Researcher: The target is the FlgN protein from Planctomycetota: MNQQTERLGVLVERQLQLESGVADALDALNDEMAALLDNSGIYGPQQSDLQQLSPLMETLQHRQADSRKSRRILSRYVGAKATGGTDAADTPSEVDDRLTSIKTILATLPPAESKRLDASRRQLHDRLVAAQQRLTANQVVIFYSTEFHRRYLLGVLQCDVDEASYQADGQSFKLPTEKIIGRNC

The starting design is a 69-residue minibinder: DKELIRQARRALEEFYFSAENSENAEEYFNKFYKLYQEFIEALESGASEDEPKELLKEMWELIDEVESQ

This is the structural model for those sequences.
């Protein structure tokens, strides 16, 4: 009992550490996007400057993959612990959010540890939300800055060939986030 | 001018988050696109120091209209 609870606390703390690494990678990407915008003129960053984002995007994707792997391990451990209570709803509700899933797990830990880890979870959640909002804002500004001035180059930067994305009105504003950053995998 | 560009980029950020779920999103996006393009053209031409500032004011007026919905 205590040994299983201690191991669960270690796995949760590891998961939070990995999510913090994702937040760090988001912050680094956002900082570089802001620097590129600040150093650009009215026409926004050039294509060659935007290539500086590639290593940061790769780092972010790698850390997101590590976080997903760690979440899968945590889910299996929790599933083994709760086999008597769960009938084969074998799929943790993956479409729920991953930090809410941690909150449920924290409720099974000793009160002092649960309180400490929950405080870390809430702070990290707020940080990730802010970092994602900042990322979206940067993407929109880069898109607008380059779209209106360099239409010939947009197909190269966006990897999108479809004029239909501009026929539909307001939806034509949205960047293909999946192609640039990967959608919160 | 860098300060005006920063202010326009801030307006663009606010507009995007305000308008994306609006029932009249298409109309609002089309209006904002036009203002932003005119703002960039006004800065590029340099013909009037006041024109970019007036366009920026119009962007914020549109943002206020969207947010009042």
């Amino acid at each position: 009992m205590n040994q299983q609870t201690e191991r669960l606390g270690v796995l949760v703390e590891r998961q939070l550490q990995l999510e913090s690494g994702v937040a760090d990678a988001l912050d680094a990407l956002n900082d570089e996007m802001a620097a590129l915008l600040d150093n650009s003129g009215i026409y926004g960053p050039q294509q060659s400057d935007l290539q500086q984002l590639s290593p940061l995007m790769e780092t972010l994707q790698h850390r997101q993959a590590d976080s997903r792997k760690s979440r899968r391990i945590l889910s299996r451990y929790v599933g083994a612990k709760a086999t008597g209570g769960t009938d084969a709803a074998d799929t943790p509700s993956e479409v729920d959010d991953r930090l809410t899933s941690i909150k449920t797990i924290l409720a099974t830990l000793p009160p002092a540890e649960s309180k400490r880890l929950d405080a870390s979870r809430r702070q990290l959640h707020d940080r990730l939300v802010a970092a994602q909002q900042r990322l979206t804002a940067n993407q929109v500004v880069i898109f607008y800055s380059t779209e209106f001035h360099r239409r010939y180059l947009l197909g190269v930067l966006q990897c999108d060939v479809d004029e239909a994305s501009y026929q539909a009105d307001g939806q034509s504003f949205k960047l293909p986030t999946e192609k640039i950053i990967g959608r919160n995998c | 001018d860098k300060e005006l560009i920063r202010q326009a980029r801030r307006a663009l950020e606010e507009f995007y988050f305000s308008a994306e779920n609006s029932e009249n999103a298409e109309e609002y996006f089309n209006k904002f696109y036009k203002l932003y393009q005119e703002f960039i053209e006004a800065l590029e031409s340099g013909a009037s120091e006041d024109e970019p500032k007036e366009l920026l004011k119009e962007m914020w007026e549109l943002i206020d209209e969207v947010e009042s919905q």

How does it sit?

Modeller: All structures and binding effects here are computed, not measured. On the binder's first helix, Arg9 hydrogen-bonds to target Ser40 and the backbone of Leu37 and Gly41, while Leu12, Glu13, Tyr16 and Phe17 lie along the target helix from Gln133 to Tyr144. On its second helix, Tyr33 and Tyr36 meet target Tyr144, and Ile40, Leu43 and Glu44 gather around Ile42 in a target loop.

Researcher: Could editing the binder's Lys2 to Gln, Phe29 to Trp and Glu44 to Phe boost binding?

Modeller: No, it likely reduces binding greatly. Lys2 hydrogen-bonds to the backbone of target Asp38, Glu44 to target Tyr43, and Phe29 grazes target Tyr144. Phe44 cannot supply that side-chain bond, but the candidate has no reliable pose, so the cause is uncertain.

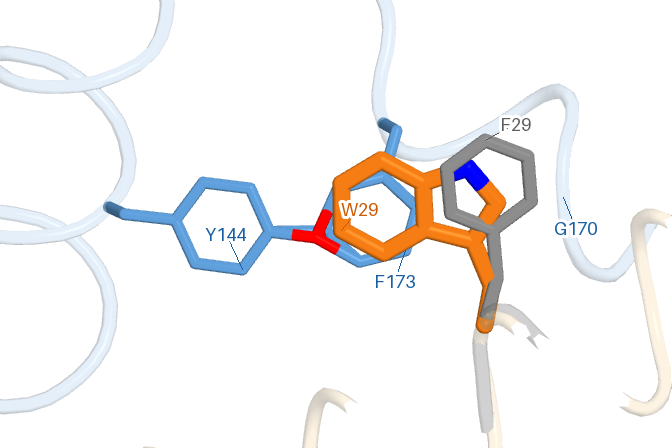
Phe29 to Trp is overlaid on the earlier pose, with the old side chain gray, the new orange, and target Tyr144, Gly170 and Phe173 blue. Throughout, dashed lines are the polar contacts of just the one model drawn; the text follows the consensus of the predictions, so the two can differ.

Researcher: Do Arg9 to His, Leu12 to Asp and Phe29 to Tyr make a weaker binder?

Modeller: Yes, far weaker in the prediction, with no dependable placement. Histidine probably cannot reach all of Arg9's partners, and Asp12 would put a charge where leucine covers target Val140, Val141 and Tyr144. Burying charge against nonpolar groups is usually costly.

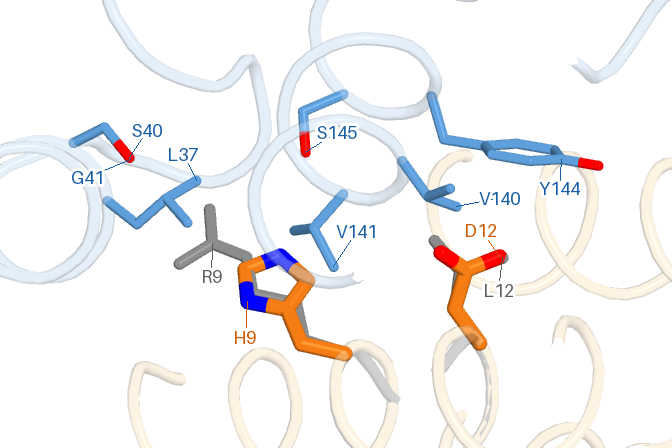
Arg9 to His and Leu12 to Asp are overlaid on the earlier pose near target Leu37, Ser40 and Val141.

Researcher: Phe29 to Trp with Gln37 to Met would impair recognition. True?

Modeller: Not true; predicted recognition stays about steady. Trp29 rests against target Tyr144 and Phe173, and Met37 against target Phe148, where the old residues hardly touched. But the pose shifts, and Arg9 and Glu13 lose packing on target Leu37 and Val141 respectively. Gains and losses may cancel, and the starting design stays.

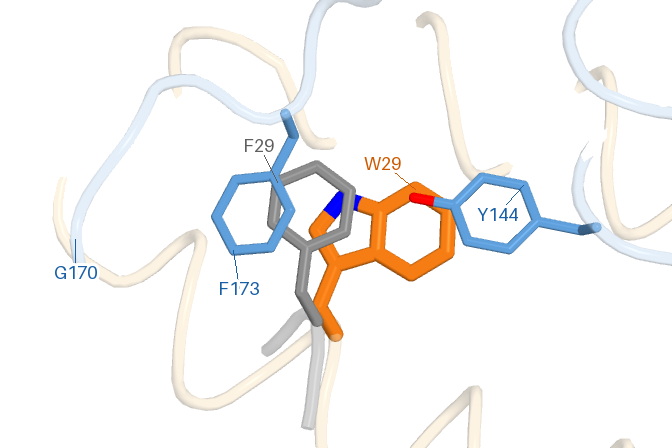
Phe29 to Trp is shown beside target Tyr144 and Phe173.

Researcher: Summarise the consequence of Arg9 to Lys, Leu12 to Ile and Tyr16 to His.

Modeller: Greatly reduced binding is predicted, without a settled pose. Lysine keeps the charge but lacks arginine's spread of hydrogen-bond donors, isoleucine branches closer to the backbone, and histidine offers target Thr136 and Val140 a smaller ring. Any of these could matter.

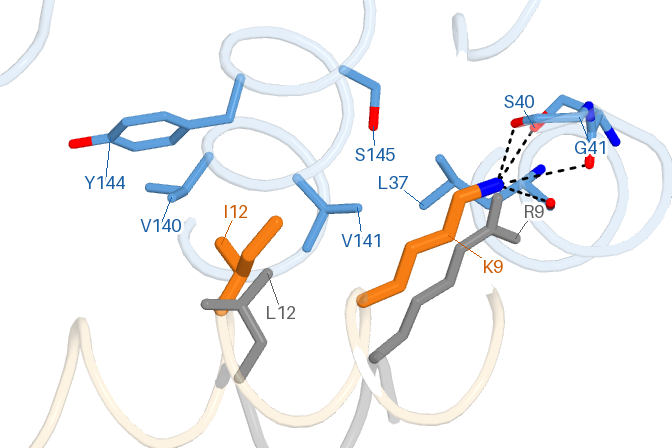
Arg9 to Lys and Leu12 to Ile appear with target Ser40, Val140 and Val141.

Researcher: Would Ala25 to Pro, Ile40 to Leu and Glu44 to Asp hurt how the binder sticks?

Modeller: No, they should help, actually, and this becomes the best design so far. Leu40 reaches target Tyr43 as well as Ile42, while Asp44 touches both but gives up the hydrogen bond. In the shifted pose, binder Tyr36 hydrogen-bonds to target Ser145, and binder Gln37 to the backbone of target Tyr144. Pro25 has no lasting target contact, though it might stiffen its loop. The credit cannot be divided.

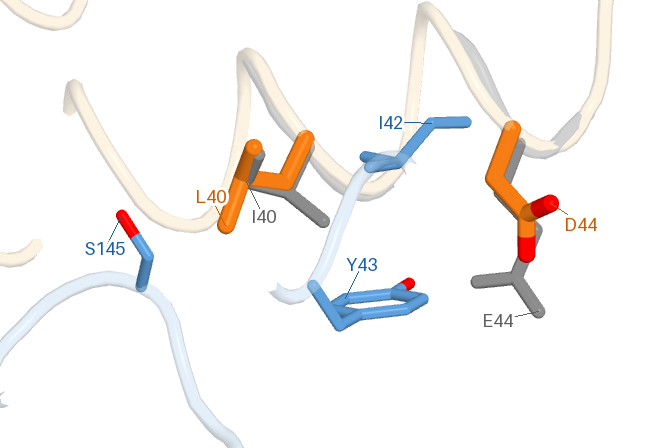
Glu44 to Asp and Ile40 to Leu are shown in the new pose near target Ile42, Tyr43 and Ser145.

Researcher: From that design, could Glu13 to Phe and Tyr33 to Asp boost affinity?

Modeller: No, affinity likely falls sharply, and no trustworthy pose emerges. Asp33 removes a ring that lies against target Tyr144, and Phe13 may crowd the spot where glutamate meets target Ala137 and Val141.

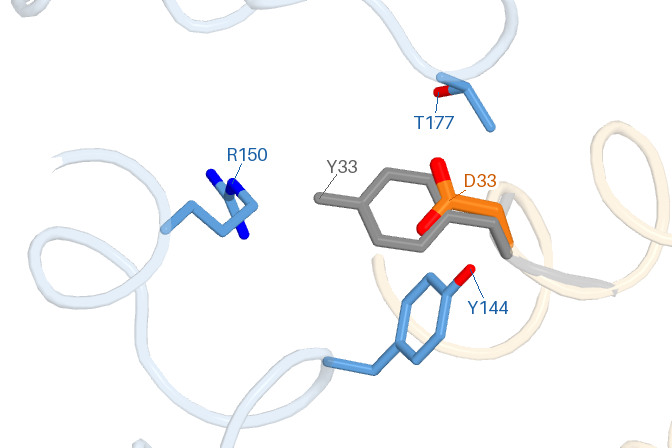
Tyr33 to Asp is overlaid on the earlier pose near target Tyr144 and Arg150.

Researcher: I wonder whether Tyr36 to Phe, Leu40 to Val and Glu41 to Lys weaken the binder.

Modeller: Yes, it is modelled as much weaker. Phe36 lacks the hydroxyl that bonds to target Ser145, and as the pose moves, Gln37 loses its bond to the target backbone. Val40 still meets target Ile42 and Tyr43 and adds Phe148, which Lys41 only brushes. The extra packing apparently cannot replace those hydrogen bonds.

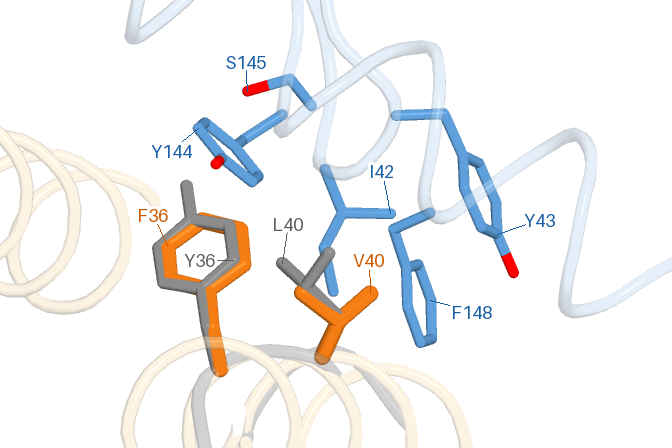
Leu40 to Val and Tyr36 to Phe are shown in the new pose with target Ile42, Tyr43 and Ser145.

Researcher: Asn30 to Trp with Leu40 to Trp would impair recognition. True?

Modeller: True, it is expected to be severely impaired, with no clear docking. Asn30 has no stable target contact, whereas Leu40 fits against target Ile42 and Tyr43. Tryptophan may be too bulky there, though either edit could be responsible.

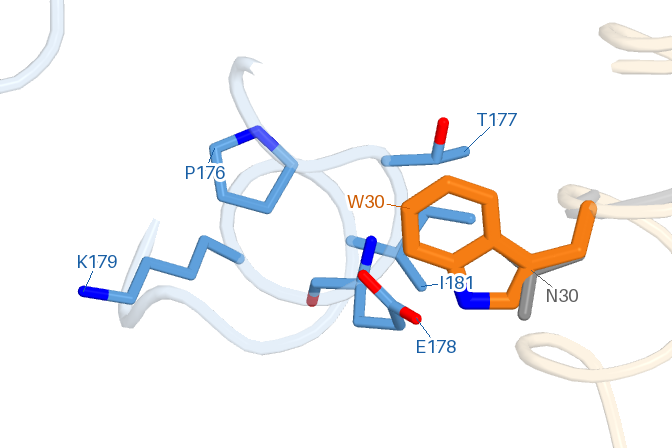
Asn30 to Trp is overlaid on the earlier pose near target Pro176, Thr177 and Ile181.

Researcher: Summarise the effect of Glu13 to Asp and Glu26 to Phe.

Modeller: Much reduced predicted binding, and an uncertain pose. Asp13 would hold its charge on a shorter stalk, with less nonpolar surface for target Ala137 and Val141. Glu26 has no consistent target partner here, so the contacts do not really explain so large a drop.

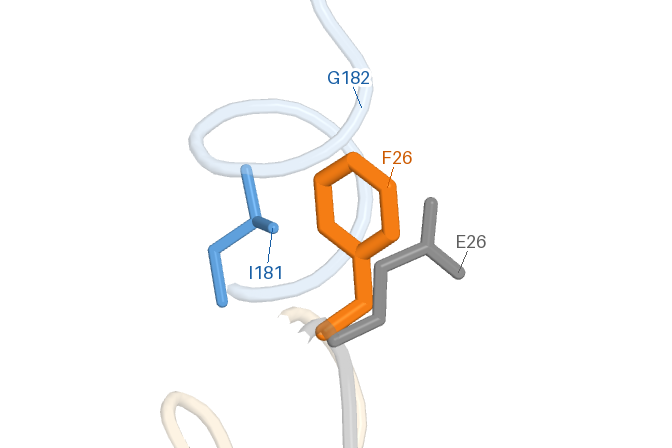
Glu26 to Phe is overlaid on the earlier pose beside target Ile181 and Gly182.

Researcher: Would Leu12 to Met and Phe17 to Trp hurt binding?

Modeller: Yes, they are predicted to hurt badly. Met12 keeps target Val140 and Val141 and adds Tyr144, while Trp17 trades target Ala137 for Gln133. Meanwhile Arg9 loses its bond to target Gly41, and Glu13 leaves target Val141. The new side chains may disturb how the first helix sits.

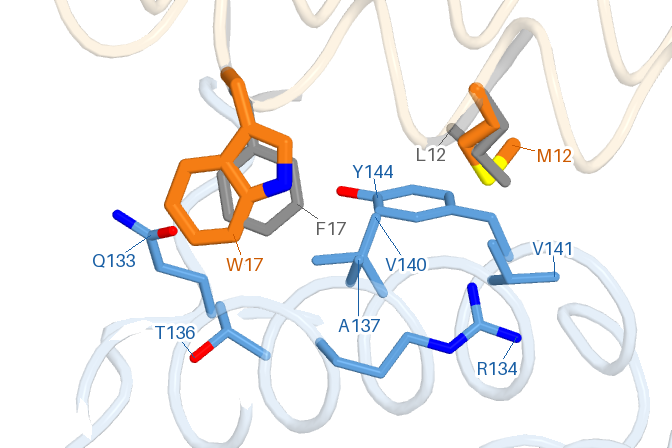
Leu12 to Met and Phe17 to Trp are shown in the new pose along target Gln133, Ala137 and Val141.

Researcher: Could Phe17 to Tyr and Asn30 to Gln boost binding?

Modeller: No, they likely reduce it. Tyr17 keeps target Thr136 and hydrogen-bonds to the backbone of target Gln133, while position 30 remains unengaged. Like Trp17, it loses target Ala137, which suggests that this nonpolar contact is worth more than the new bond.

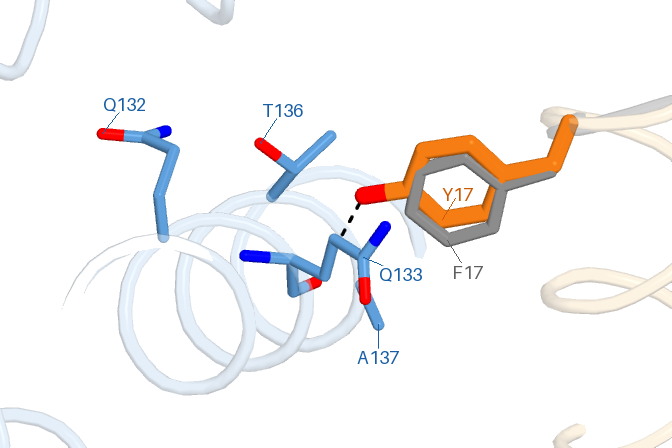
Phe17 to Tyr is shown in the new pose with target Gln133, Thr136 and Ala137.

Researcher: Do Tyr16 to Trp and Asp44 to Glu make a weaker binder?

Modeller: Yes, weaker as computed. Trp16 keeps target Val140 but exchanges Thr136 for Tyr144. Glu44 restores the hydrogen bond to target Tyr43, yet Gln37 loses its bond to the target backbone. That loss may matter, and either edit could cause it.

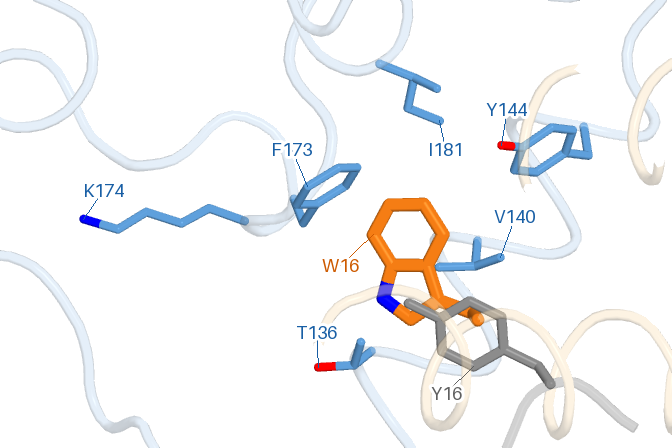
Tyr16 to Trp appears among target Thr136, Val140 and Tyr144.

Researcher: Leu12 to Met, Glu26 to Trp and Glu41 to Val would impair recognition. True?

Modeller: True, predicted recognition suffers heavily, leaving no credible pose. Of the old residues, only Leu12 sits firmly on the target, at its Val140 and Val141. Met12 again accompanies a large drop, which makes it a suspect without isolating it.

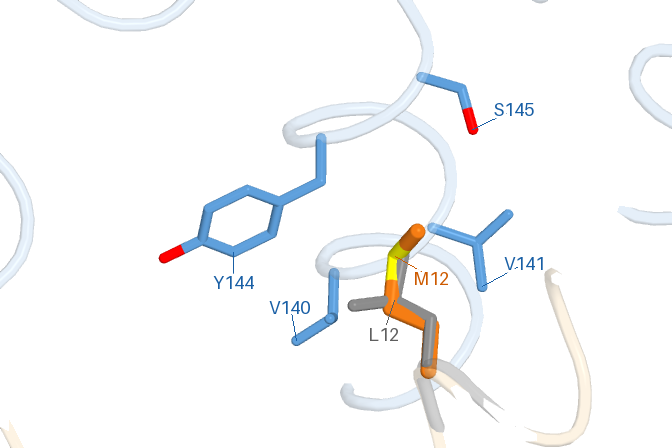
Leu12 to Met is overlaid on the earlier pose against target Val140, Val141 and Tyr144.

Researcher: Summarise the consequence of Arg9 to Glu, Phe29 to Leu and Leu43 to Val.

Modeller: Sharply reduced binding is expected, and the placement is unresolved. Glutamate cannot donate the hydrogen bonds that Arg9 gives the target backbone at Leu37 and Gly41. The shorter Val43 may also fall short of target Ile42, while Phe29 has no regular contact to lose.

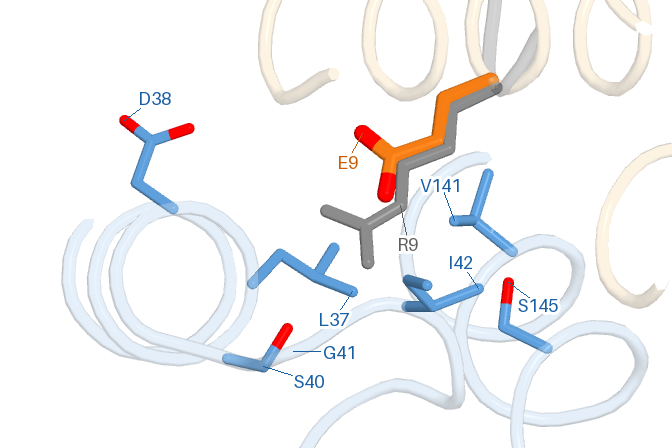
Arg9 to Glu is overlaid on the earlier pose near target Leu37, Ser40 and Gly41.

Researcher: Would Glu13 to Ala and Asn24 to Ala hurt how it sticks?

Modeller: No, they are predicted to help, and both carry forward. Ala13 keeps target Ala137 and lets go of Val141, while loop position 24 still has no persistent contact. Elsewhere, binder Tyr16 gains target Tyr144, Glu20 forms a salt bridge with target Lys174, and Glu26 hydrogen-bonds to target Ser172. A small, uncharged residue may suit this nonpolar spot, consistent with the poor Phe13 and Asp13 candidates.

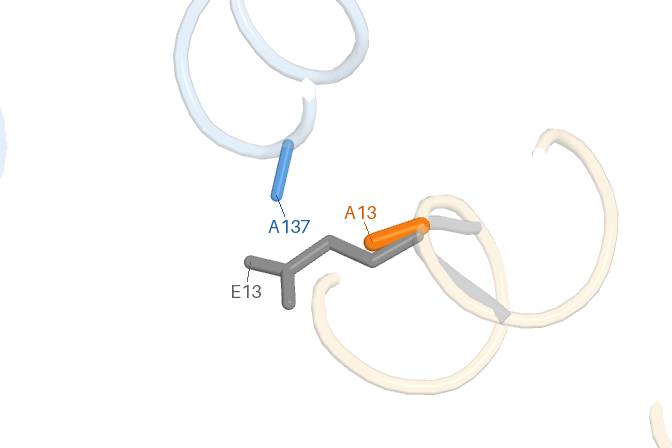
Glu13 to Ala is shown in the new pose opposite target Ala137.

Researcher: Could Tyr16 to Trp and Glu20 to Lys boost that design's affinity?

Modeller: Yes, they likely do, making this the best design so far. Trp16 lies across target Thr136, Val140 and Phe173, giving up tyrosine's contact with target Tyr144 and bond to the Leu175 backbone. Lys20 forfeits the salt bridge and only skims target Gln171, and Glu26's bond disappears too. The broader ring may compensate, but Trp16 fared worse alongside Glu44, so any benefit seems to depend on context.

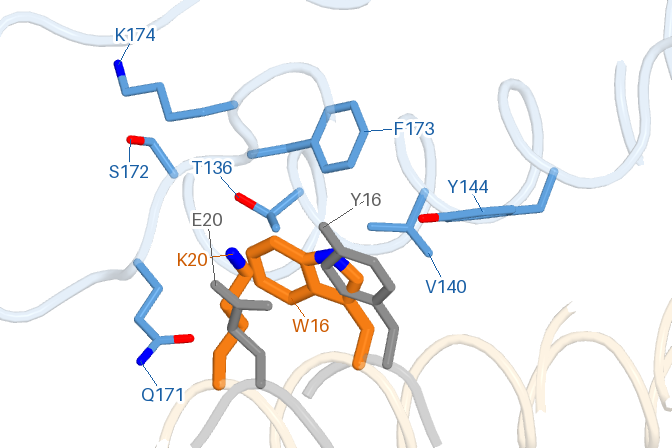
Tyr16 to Trp and Glu20 to Lys appear with target Val140, Gln171, Phe173 and Lys174.

Researcher: I wonder whether Trp16 to Met, Tyr36 to Gln and Asp44 to Asn weaken binding.

Modeller: Yes, greatly in the prediction, with no convincing pose. Met16 removes the broad ring, and Gln36 may not reach target Ser145. Asn44 neutralises an aspartate that by now hydrogen-bonds to target Tyr43. Their separate effects are unknown.

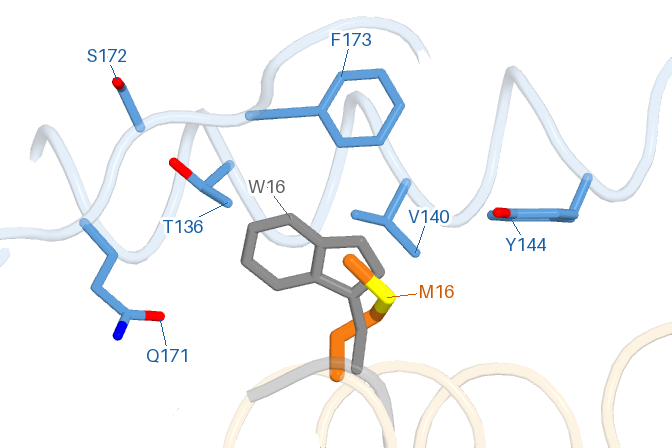
Trp16 to Met is overlaid on the earlier pose near target Thr136, Val140 and Phe173.

Researcher: Which design is best overall?

Modeller: The one carrying Glu13 to Ala, Tyr16 to Trp, Glu20 to Lys, Asn24 to Ala, Ala25 to Pro, Ile40 to Leu and Glu44 to Asp. Its modelled interface is confident, and it is predicted to bind far better than the start. Its sequence is: DKELIRQARRALAEFWFSAKNSEAPEEYFNKFYKLYQEFLEALDSGASEDEPKELLKEMWELIDEVESQ

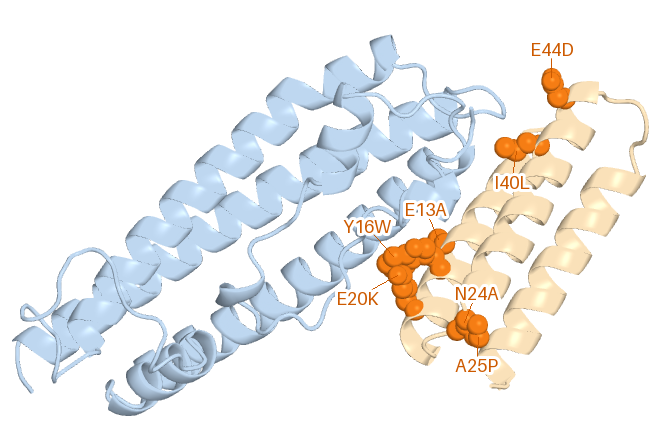
The final complex shows the target in pale blue and the binder in pale orange, with side chains that differ from the start as orange spheres.

Researcher: What does this target want from a binder?

Modeller: On the binder's first helix, the predictions favor Arg9 donating hydrogen bonds around target Leu37 to Gly41, followed by a closely fitted nonpolar face. That means Leu12 on target Val140 and Val141, small Ala13 and aromatic Phe17 at target Ala137, and a large ring at 16 over target Val140.

On the second helix, they favor Tyr33 against target Tyr144, with Tyr36 and Gln37 hydrogen-bonding to target Ser145 and the Tyr144 backbone. Leu40, Leu43 and the short acidic Asp44 cover the target loop at Ile42 and Tyr43.

Because the edits come in groups, these preferences are inferences. The predictions argue against replacing binder Arg9 or Leu12, putting bulk or negative charge at 13, enlarging 17 or 40, and removing Tyr36's hydroxyl. They also caution against chasing a new contact without checking what it displaces.